Mutating a nanobody against a bacterial RNA methyltransferase

The target was a bacterial RNA methyltransferase, possibly a single domain of it.

Target sequence: MAYDKKIAEQIREVLPPTTHIEERKMFGGIAFLLDGKMSVGVLNDVLVARVAPEDAEKLLSTKGVRPMDFTGRPMKGFLYVEQEAISTKAALKKWVDRSLSYTKSLPQKKKKR

Starting nanobody, numbered sequentially like the target: QVQLQESGGGLVQAGGSLRLSCAASGRIDDDYALGWFRKAPGKEREFVAAIIEFYDYTYYADSVKGRFAFSRDNAKNTVYLQMNSLKPEDTAVYYCVAIPLRNLNFDRPNDAGYWGQGTQVTVSS

Here is the predicted structure of the unmutated complex.
Amino acid sequence: MAYDKKIAEQIREVLPPTTHIEERKMFGGIAFLLDGKMSVGVLNDVLVARVAPEDAEKLLSTKGVRPMDFTGRPMKGFLYVEQEAISTKAALKKWVDRSLSYTKSLPQKKKKR
Amino acid sequence: QVQLQESGGGLVQAGGSLRLSCAASGRIDDDYALGWFRKAPGKEREFVAAIIEFYDYTYYADSVKGRFAFSRDNAKNTVYLQMNSLKPEDTAVYYCVAIPLRNLNFDRPNDAGYWGQGTQVTVSS
Repeated sequence: MAYDKKIAEQIREVLPPTTHIEERKMFGGIAFLLDGKMSVGVLNDVLVARVAPEDAEKLLSTKGVRPMDFTGRPMKGFLYVEQEAISTKAALKKWVDRSLSYTKSLPQKKKKR
Repeated sequence: QVQLQESGGGLVQAGGSLRLSCAASGRIDDDYALGWFRKAPGKEREFVAAIIEFYDYTYYADSVKGRFAFSRDNAKNTVYLQMNSLKPEDTAVYYCVAIPLRNLNFDRPNDAGYWGQGTQVTVSS
């Protein structure tokens, strides 16, 4: 249970009202899924944002944005976004909308039971 | 605590296929990154493939893309690596690894995980 619940509540406040979002909790984090596909999440005190891999390099030049990695290898299309980069509702909404838009473009995934 | 045991290695001619299995003795769920690494003689350990189910992300090293396929059977608590179009340079000991996402910690290098004992794959020319 080591994720910032304020960030999670702020995400809920900016979600589009007609978008079907499922939440999935786990140790250290929570994810917001669009049609079974991870889109945004919270881990500890940062936002995890799924974006188009081709856009990631440009977005990494933004202060407070870092690549997410696995054993020293970047996970293409996944970014950590520090609180300073989501300090306003408008900034957070931009990140959430970007991630939802990308996730919506991905192939449909069946829900797990 | 997760204990991992690989199997399915062996000797195969170039162009052939093998399917590696990794059975877990503990719970493997969305809280883990599951992967395959390999170590060839005289070389450092090399990333092969991983699935991070929490993020719906599957990653392959460039050297194996299109040839290897990672899959998982949650009912059997088992992950697989299907290796096709094998080359002599694929010869290595292959290790299954399970790394808790908590230990992936966004501000620290991943320095811990549960590793199997390894299974030898030998590809003859």

Every structure and binding outcome described here was computed, and none was measured.

Trial 1 introduced I52L+Y55R+D56T into the starting nanobody, which served as the reference, and predicted binding was greatly reduced. The variant could not be placed reliably on the target. In the reference, CDR2 residue Ile52 lay against target Phe70 and Met75, and binder Tyr55 sat among target Met38, Val48, Met68, Met75 and Phe78. A charged arginine probably suited that oily pocket poorly, although the other mutations may have contributed.

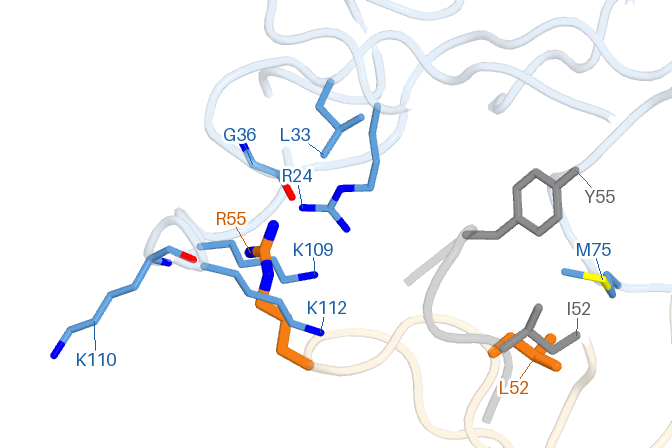
Y55R and I52L, laid onto the reference pose near target Arg24, Leu33 and Met75, with old side chains gray, new ones orange and target residues blue. In every panel, a dashed line is a polar contact in that particular model; the text follows the consensus of the predictions, so the two can differ.

Trial 2, D30G+I52S+L104F, was strongly disfavored by the calculation and gave no dependable complex. Glycine could not keep the salt bridge from CDR1 residue Asp30 to target Arg24. Binder Ile52 and Leu104 had both touched target Phe70, so making one small and polar and the other bulkier may have spoiled the fit around that ring.

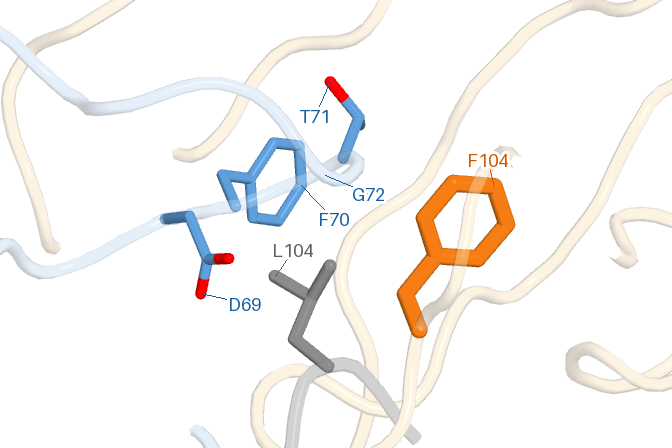
L104F beside target Asp69, Phe70, Thr71 and Gly72.

With F54M+Y55V+F106V in trial 3, predicted binding was reduced. No clear binding mode emerged. Binder Phe54 had covered target Met26 and Ala31, whereas binder Phe106 only grazed target Tyr80. Losing both neighboring CDR2 rings, Phe54 and Tyr55, plausibly left too much hydrophobic surface uncovered.

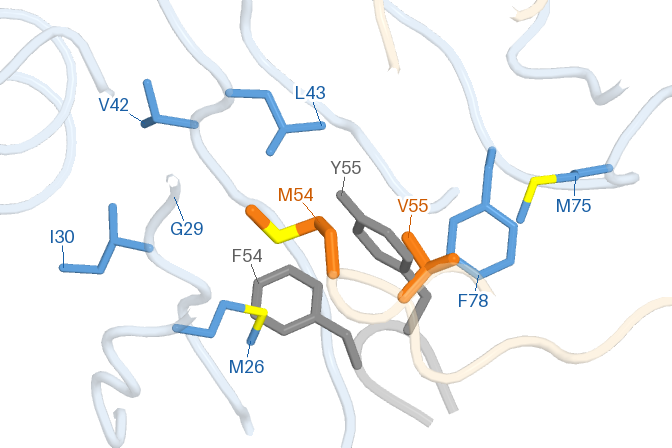
Y55V and F54M near target Met26, Leu43, Met75 and Phe78.

The calculation disfavored I52S+Y59V in trial 4. The binder's position was uncertain, but both mutations shortened side chains that had reached the same target loop: Ile52 at target Phe70 and Met75, and Tyr59 at target Arg73. Either loss could have loosened the hold on that loop.

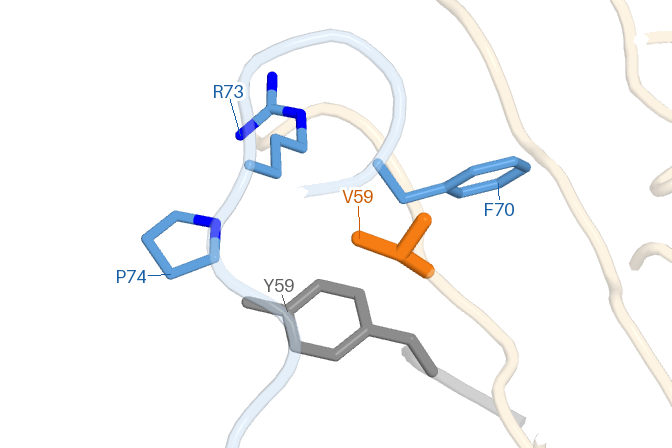
Y59V beside target Phe70, Arg73 and Pro74.

Trial 5 combined A33P+Y57Q+R102Y and reduced predicted binding, leaving no trustworthy model of the complex. Binder Tyr57 had rested on target Met75 and Phe78 and hydrogen-bonded to the backbone of target Lys76. Glutamine can form hydrogen bonds but offers no broad ring face. Proline may also have strained CDR1 where Ala33 met target Phe70, and the effect of replacing binder Arg102, next to target Phe27, could not be separated.

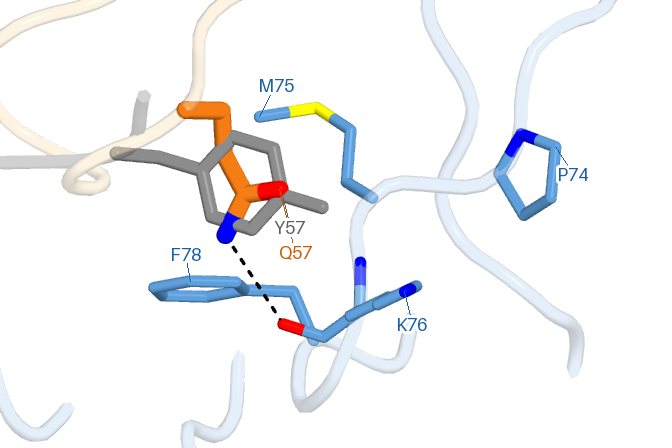
Y57Q near target Met75, Lys76 and Phe78.

In trial 6, D31E+F106L+D111G improved predicted binding. The mutated side chains explained little. Binder Glu31 stayed against target Met26 but lost the contacts Asp31 had made with target Phe27, including a backbone hydrogen bond. In CDR3, Leu106 merely brushed target Asn44, and position 111 made no lasting contact before or after.

The nanobody as a whole shifted, however. Binder Glu53 gained a backbone hydrogen bond to target Arg24, and binder Phe54 spread onto target Lys25 and Gly29. Meanwhile binder Ile52, Tyr55 and Tyr59 let go of target Phe70, Met75 and Arg73, respectively. The new seating may have produced the gain, though no single mutation could be credited. This variant became the reference.

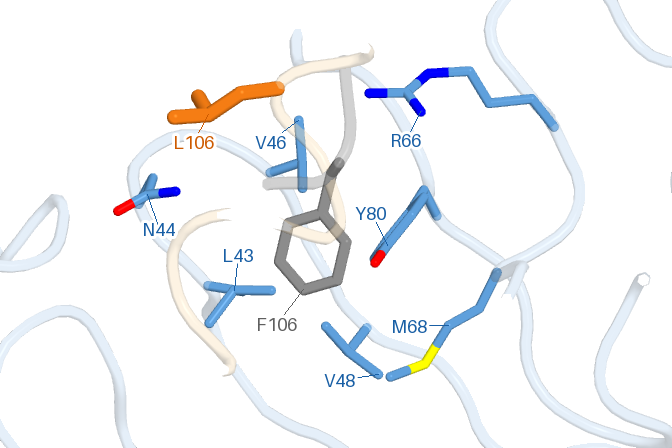
F106L near target Leu43, Asn44 and Tyr80.

D30V+Y55F, in trial 7, left predicted binding essentially unchanged. Binder Asp30 now scarcely reached target Arg24, so valine had little to lose. Phe55 occupied much the same pocket as tyrosine, trading target Phe78 for Leu43, while binder Tyr57 lost its hydrogen bond to target Lys76. The ring without its hydroxyl seemed adequate in this setting, but the reference was kept.

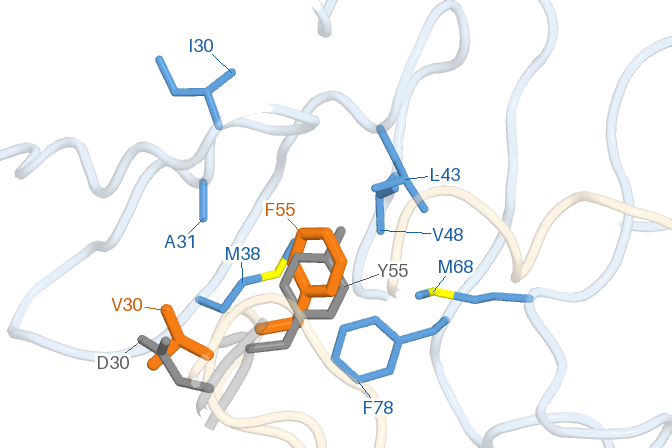
Y55F and D30V, with target Ala31, Met38, Leu43, Val48 and Phe78 drawn.

The calculation was indifferent to F54L+R102Y in trial 8, and neither mutation was carried forward. Binder Leu54 kept target Met26 and Ala31 and reached Leu33, but covered less of the strand than phenylalanine had, and the Glu53 bond to target Arg24 disappeared. Binder Tyr102 preserved arginine's contact with target Phe27 and its backbone hydrogen bond to target Asn44, and added target Gly28. Gains and losses may have balanced.

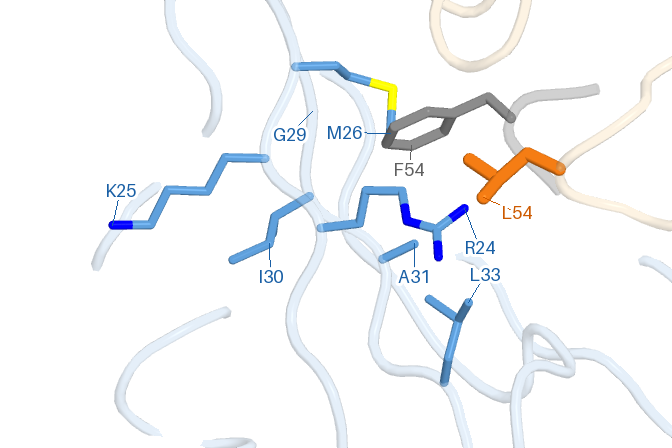
F54L beside target Arg24, Met26, Ala31 and Leu33.

Predicted binding was sharply reduced by D30E+I51Q+F54W in trial 9. No reliable arrangement of the two proteins was found. Binder Phe54 had fitted closely along target Arg24 to Met26 and Gly29 to Ala31, where tryptophan may have been too large. Binder Ile51 had no steady target contact, but this position usually faces the nanobody's core, so glutamine could instead have unsettled CDR2.

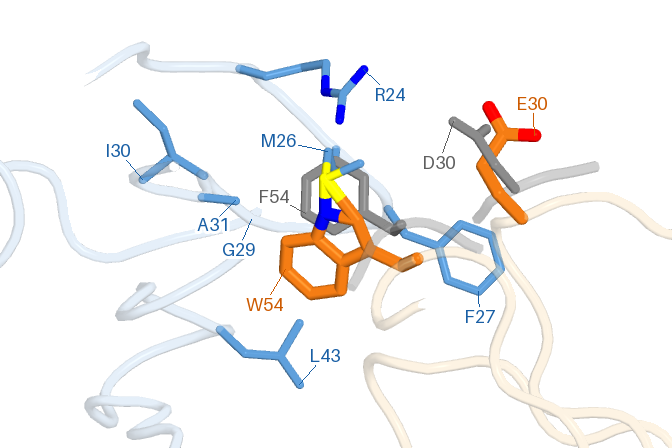
F54W and D30E near target Arg24, Met26, Phe27 and Ala31.

Trial 10, Y55R+L104H+N105S, was heavily disfavored, and the model settled on no definite complex. Arginine again replaced the binder's pocket-filling tyrosine. In CDR3, Leu104 had made only glancing contacts, but Asn105 had lain against target Leu43, Val46 and Tyr80 and hydrogen-bonded to target Asn44 and the backbone of Leu43. Serine was probably too short to do the same.

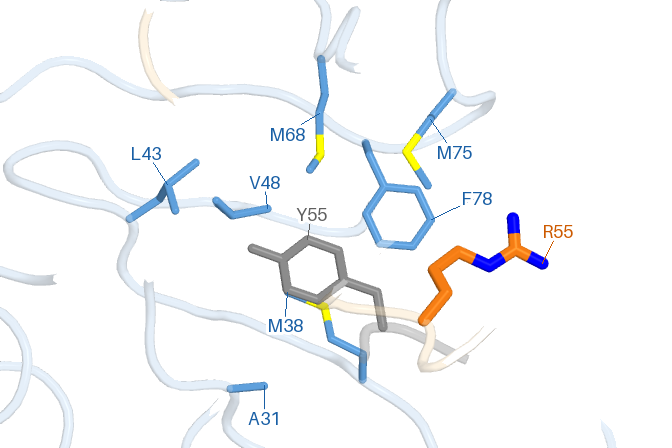
Y55R among target Met38, Val48, Met68 and Phe78.

For Y57K+L101Y in trial 11, predicted binding was much reduced. The variant's placement was unresolved. Lysine removed the binder ring lying on target Met75 and Phe78 and brought a positive charge near target Arg50 and Lys76. Tyrosine might also have crowded the spot where binder Leu101 met target Met26.

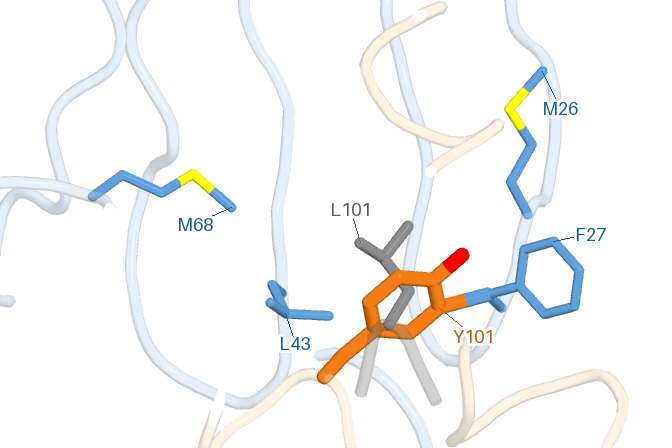
L101Y near target Met26, Phe27, Leu43 and Met68.

The calculation strongly disfavored A33W+Y57T in trial 12, again without a credible complex. Binder Ala33 already touched target Phe70, suggesting little room for tryptophan. Threonine at binder position 57 was probably too short to span target Met75 and Phe78 as tyrosine had.

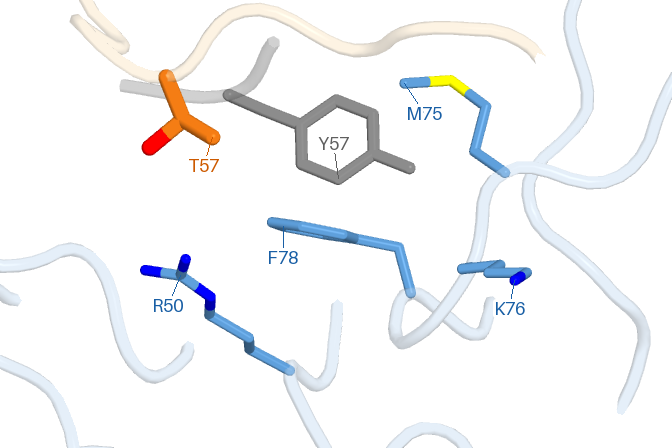
Y57T, laid onto the reference pose near target Arg50, Met75, Lys76 and Phe78.

Trial 13 tested L101V+N105Y, with no appreciable change in predicted binding. Binder Val101 still reached target Met26. Binder Tyr105 gave up asparagine's hydrogen bonds to target Leu43 and Asn44, but kept the nonpolar contacts and the backbone bonds to target Arg66 and Tyr80. Binder Leu104 gained a backbone bond to Tyr80, while binder Asp62 lost a salt bridge to target Lys76. Asparagine's polar side chain thus appeared replaceable, and the reference stood.

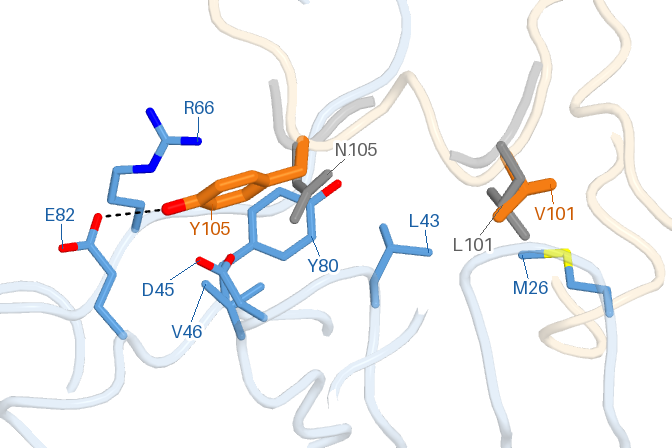
N105Y and L101V near target Met26, Leu43, Val46, Arg66 and Tyr80.

V97W+N103Y was favored by the calculation in trial 14. At the base of CDR3, Trp97 met target Phe70 as valine had, but with a broad aromatic surface. Binder Ile52 regained Phe70 as binder Ala33 and Ile99 lost it. Binder Tyr59 also reached target Met75, and binder Tyr55 left target Met68. Position 103 made no steady contact with either side chain, so tryptophan was the likelier cause, though it was not tested alone. Both mutations entered the reference.

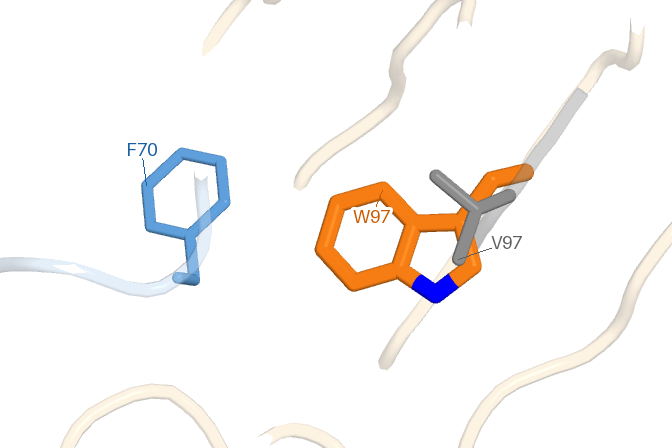
V97W beside target Phe70.

In trial 15, Y55F+R102K+L104V reduced predicted binding. Binder Phe55 remained in its pocket and added target Leu43 and Met68, but CDR3 lost ground. Lys102 retained neither arginine's contact with target Phe27 nor its backbone bond to target Asn44. Val104 kept target Phe70 but lost Met68 and the backbone bond to Tyr80. These CDR3 losses offered a plausible explanation.

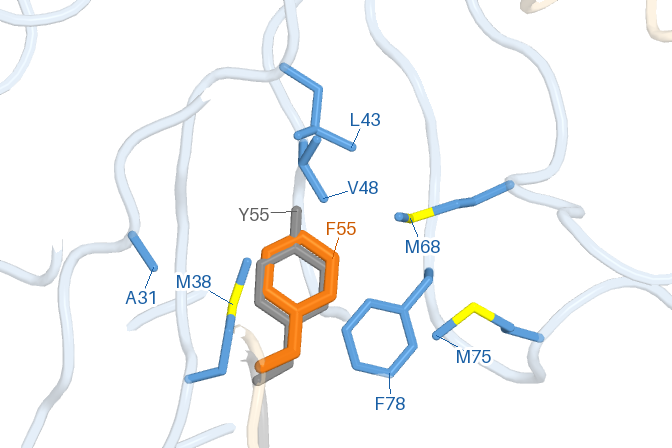
Y55F among target Met38, Leu43, Val48, Met68 and Phe78.

Trial 16, W97V+R102K, was disfavored. Restoring valine reversed the rearrangement of trial 14: binder Ala33 and Ile99 returned to target Phe70, binder Ile52 left it, and binder Tyr59 left target Met75. Lys102 this time kept arginine's contacts with target Phe27 and Asn44. Since binder Tyr103 was still present, the result supported a role for Trp97, although a cost from lysine could not be excluded.

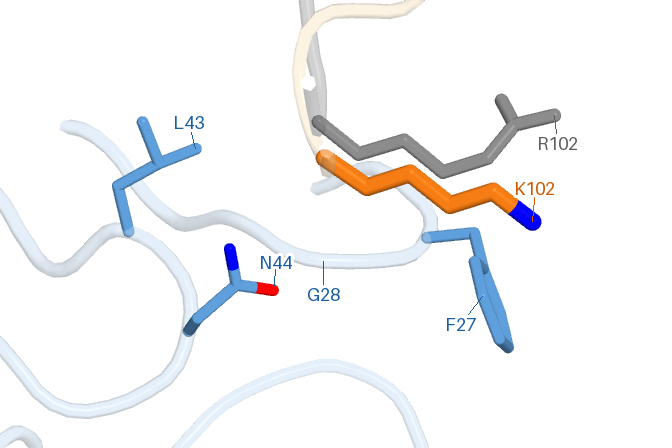
R102K near target Phe27, Gly28 and Asn44.

Predicted binding was reduced with Y55F+D107N in trial 17. Binder Phe55 kept tyrosine's partners and added target Leu43, while binder Asn107 skimmed target Arg66, which aspartate had not steadily touched. The contacts did not explain the decline. Because Y55F had been tolerated in trial 7, the lost negative charge may have mattered, or the hydroxyl may have counted for more in this reference.

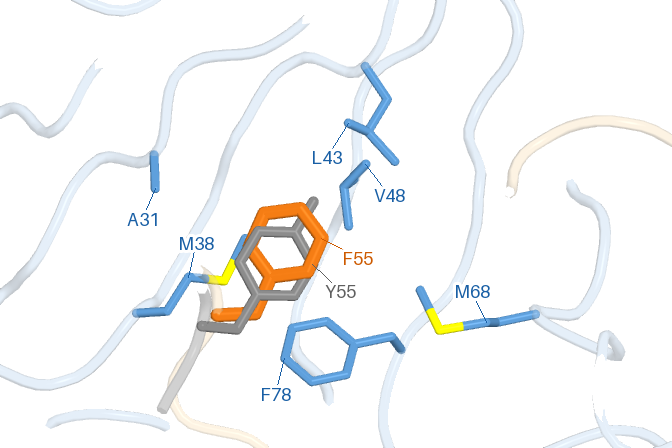
Y55F near target Ala31, Met38, Leu43, Val48 and Phe78.

Trial 18 brought together Y55R+L101I+L104G, and predicted binding was greatly reduced. As with every Arg55 variant, no convincing complex formed in the model. Besides putting charge at a nonpolar pocket, the mutations removed the binder's Leu104 side chain from target Met68 and Phe70. Isoleucine at binder position 101, facing target Met26, seemed the mildest change, since valine had been tolerated there.

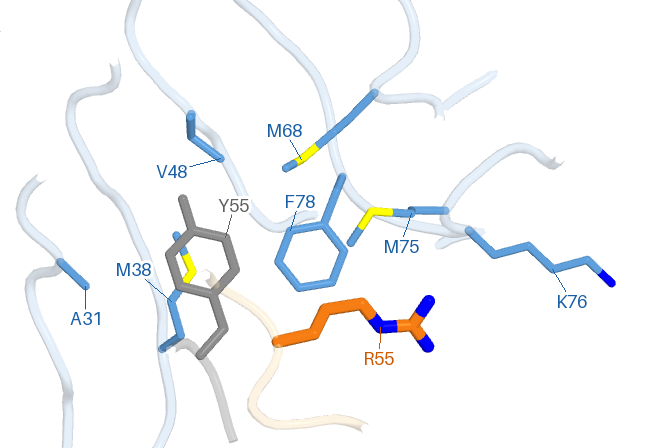
Y55R among target Met38, Val48, Met68 and Phe78.

The best design overall was that of trial 14, carrying D31E+V97W+N103Y+F106L+D111G. Its predicted binding was greatly improved over the start, and its modelled interface was moderately confident.

Final sequence: QVQLQESGGGLVQAGGSLRLSCAASGRIDDEYALGWFRKAPGKEREFVAAIIEFYDYTYYADSVKGRFAFSRDNAKNTVYLQMNSLKPEDTAVYYCWAIPLRYLNLDRPNGAGYWGQGTQVTVSS

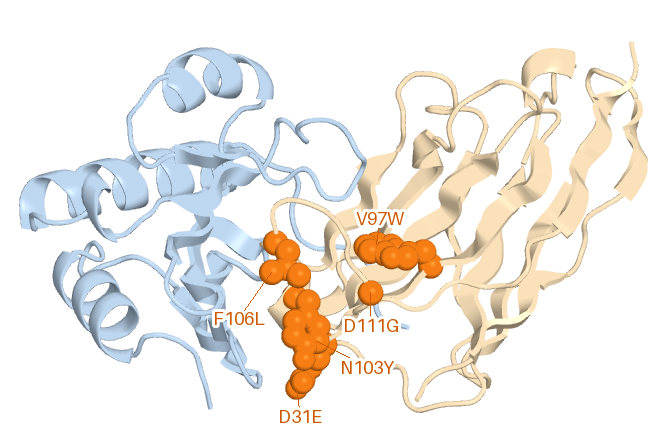
The final complex, with the target pale blue, the binder pale orange and the side chains that differ from the start as orange spheres.

Taken together, the predictions favored a largely hydrophobic interface built on CDR2 rings. Binder position 55 suited an aromatic side chain, with tyrosine the safer choice, against target Ala31, Met38, Val48 and Phe78. Tyr57 covered target Arg50, Met75 and Phe78. Phe54 lay over target Met26 and its neighbors, where leucine was also tolerated, and backbone hydrogen bonds from binder positions 53 and 54 held target Arg24. Target Phe70 was best surrounded by nonpolar side chains, namely binder Ala50, Ile52, Trp97 and Leu104.

Elsewhere in CDR3, the predictions accepted leucine or valine at 101 against target Met26, arginine or tyrosine at 102 against target Phe27, and asparagine or tyrosine at 105 against target Leu43 and Tyr80. This loop's backbone hydrogen bonds to target Asn44, Arg66 and Tyr80 appeared worth preserving. The salt bridge from binder Asp30 to target Arg24 came and went, and seemed less important.

The calculation disfavored variants with arginine or valine at binder position 55, a nonaromatic residue at 57, tryptophan at 54, lysine at 102, or any tested replacement of Ala33, Ile52 or Leu104. Each of these came with other mutations, so they are patterns to avoid whose individual costs remain uncertain.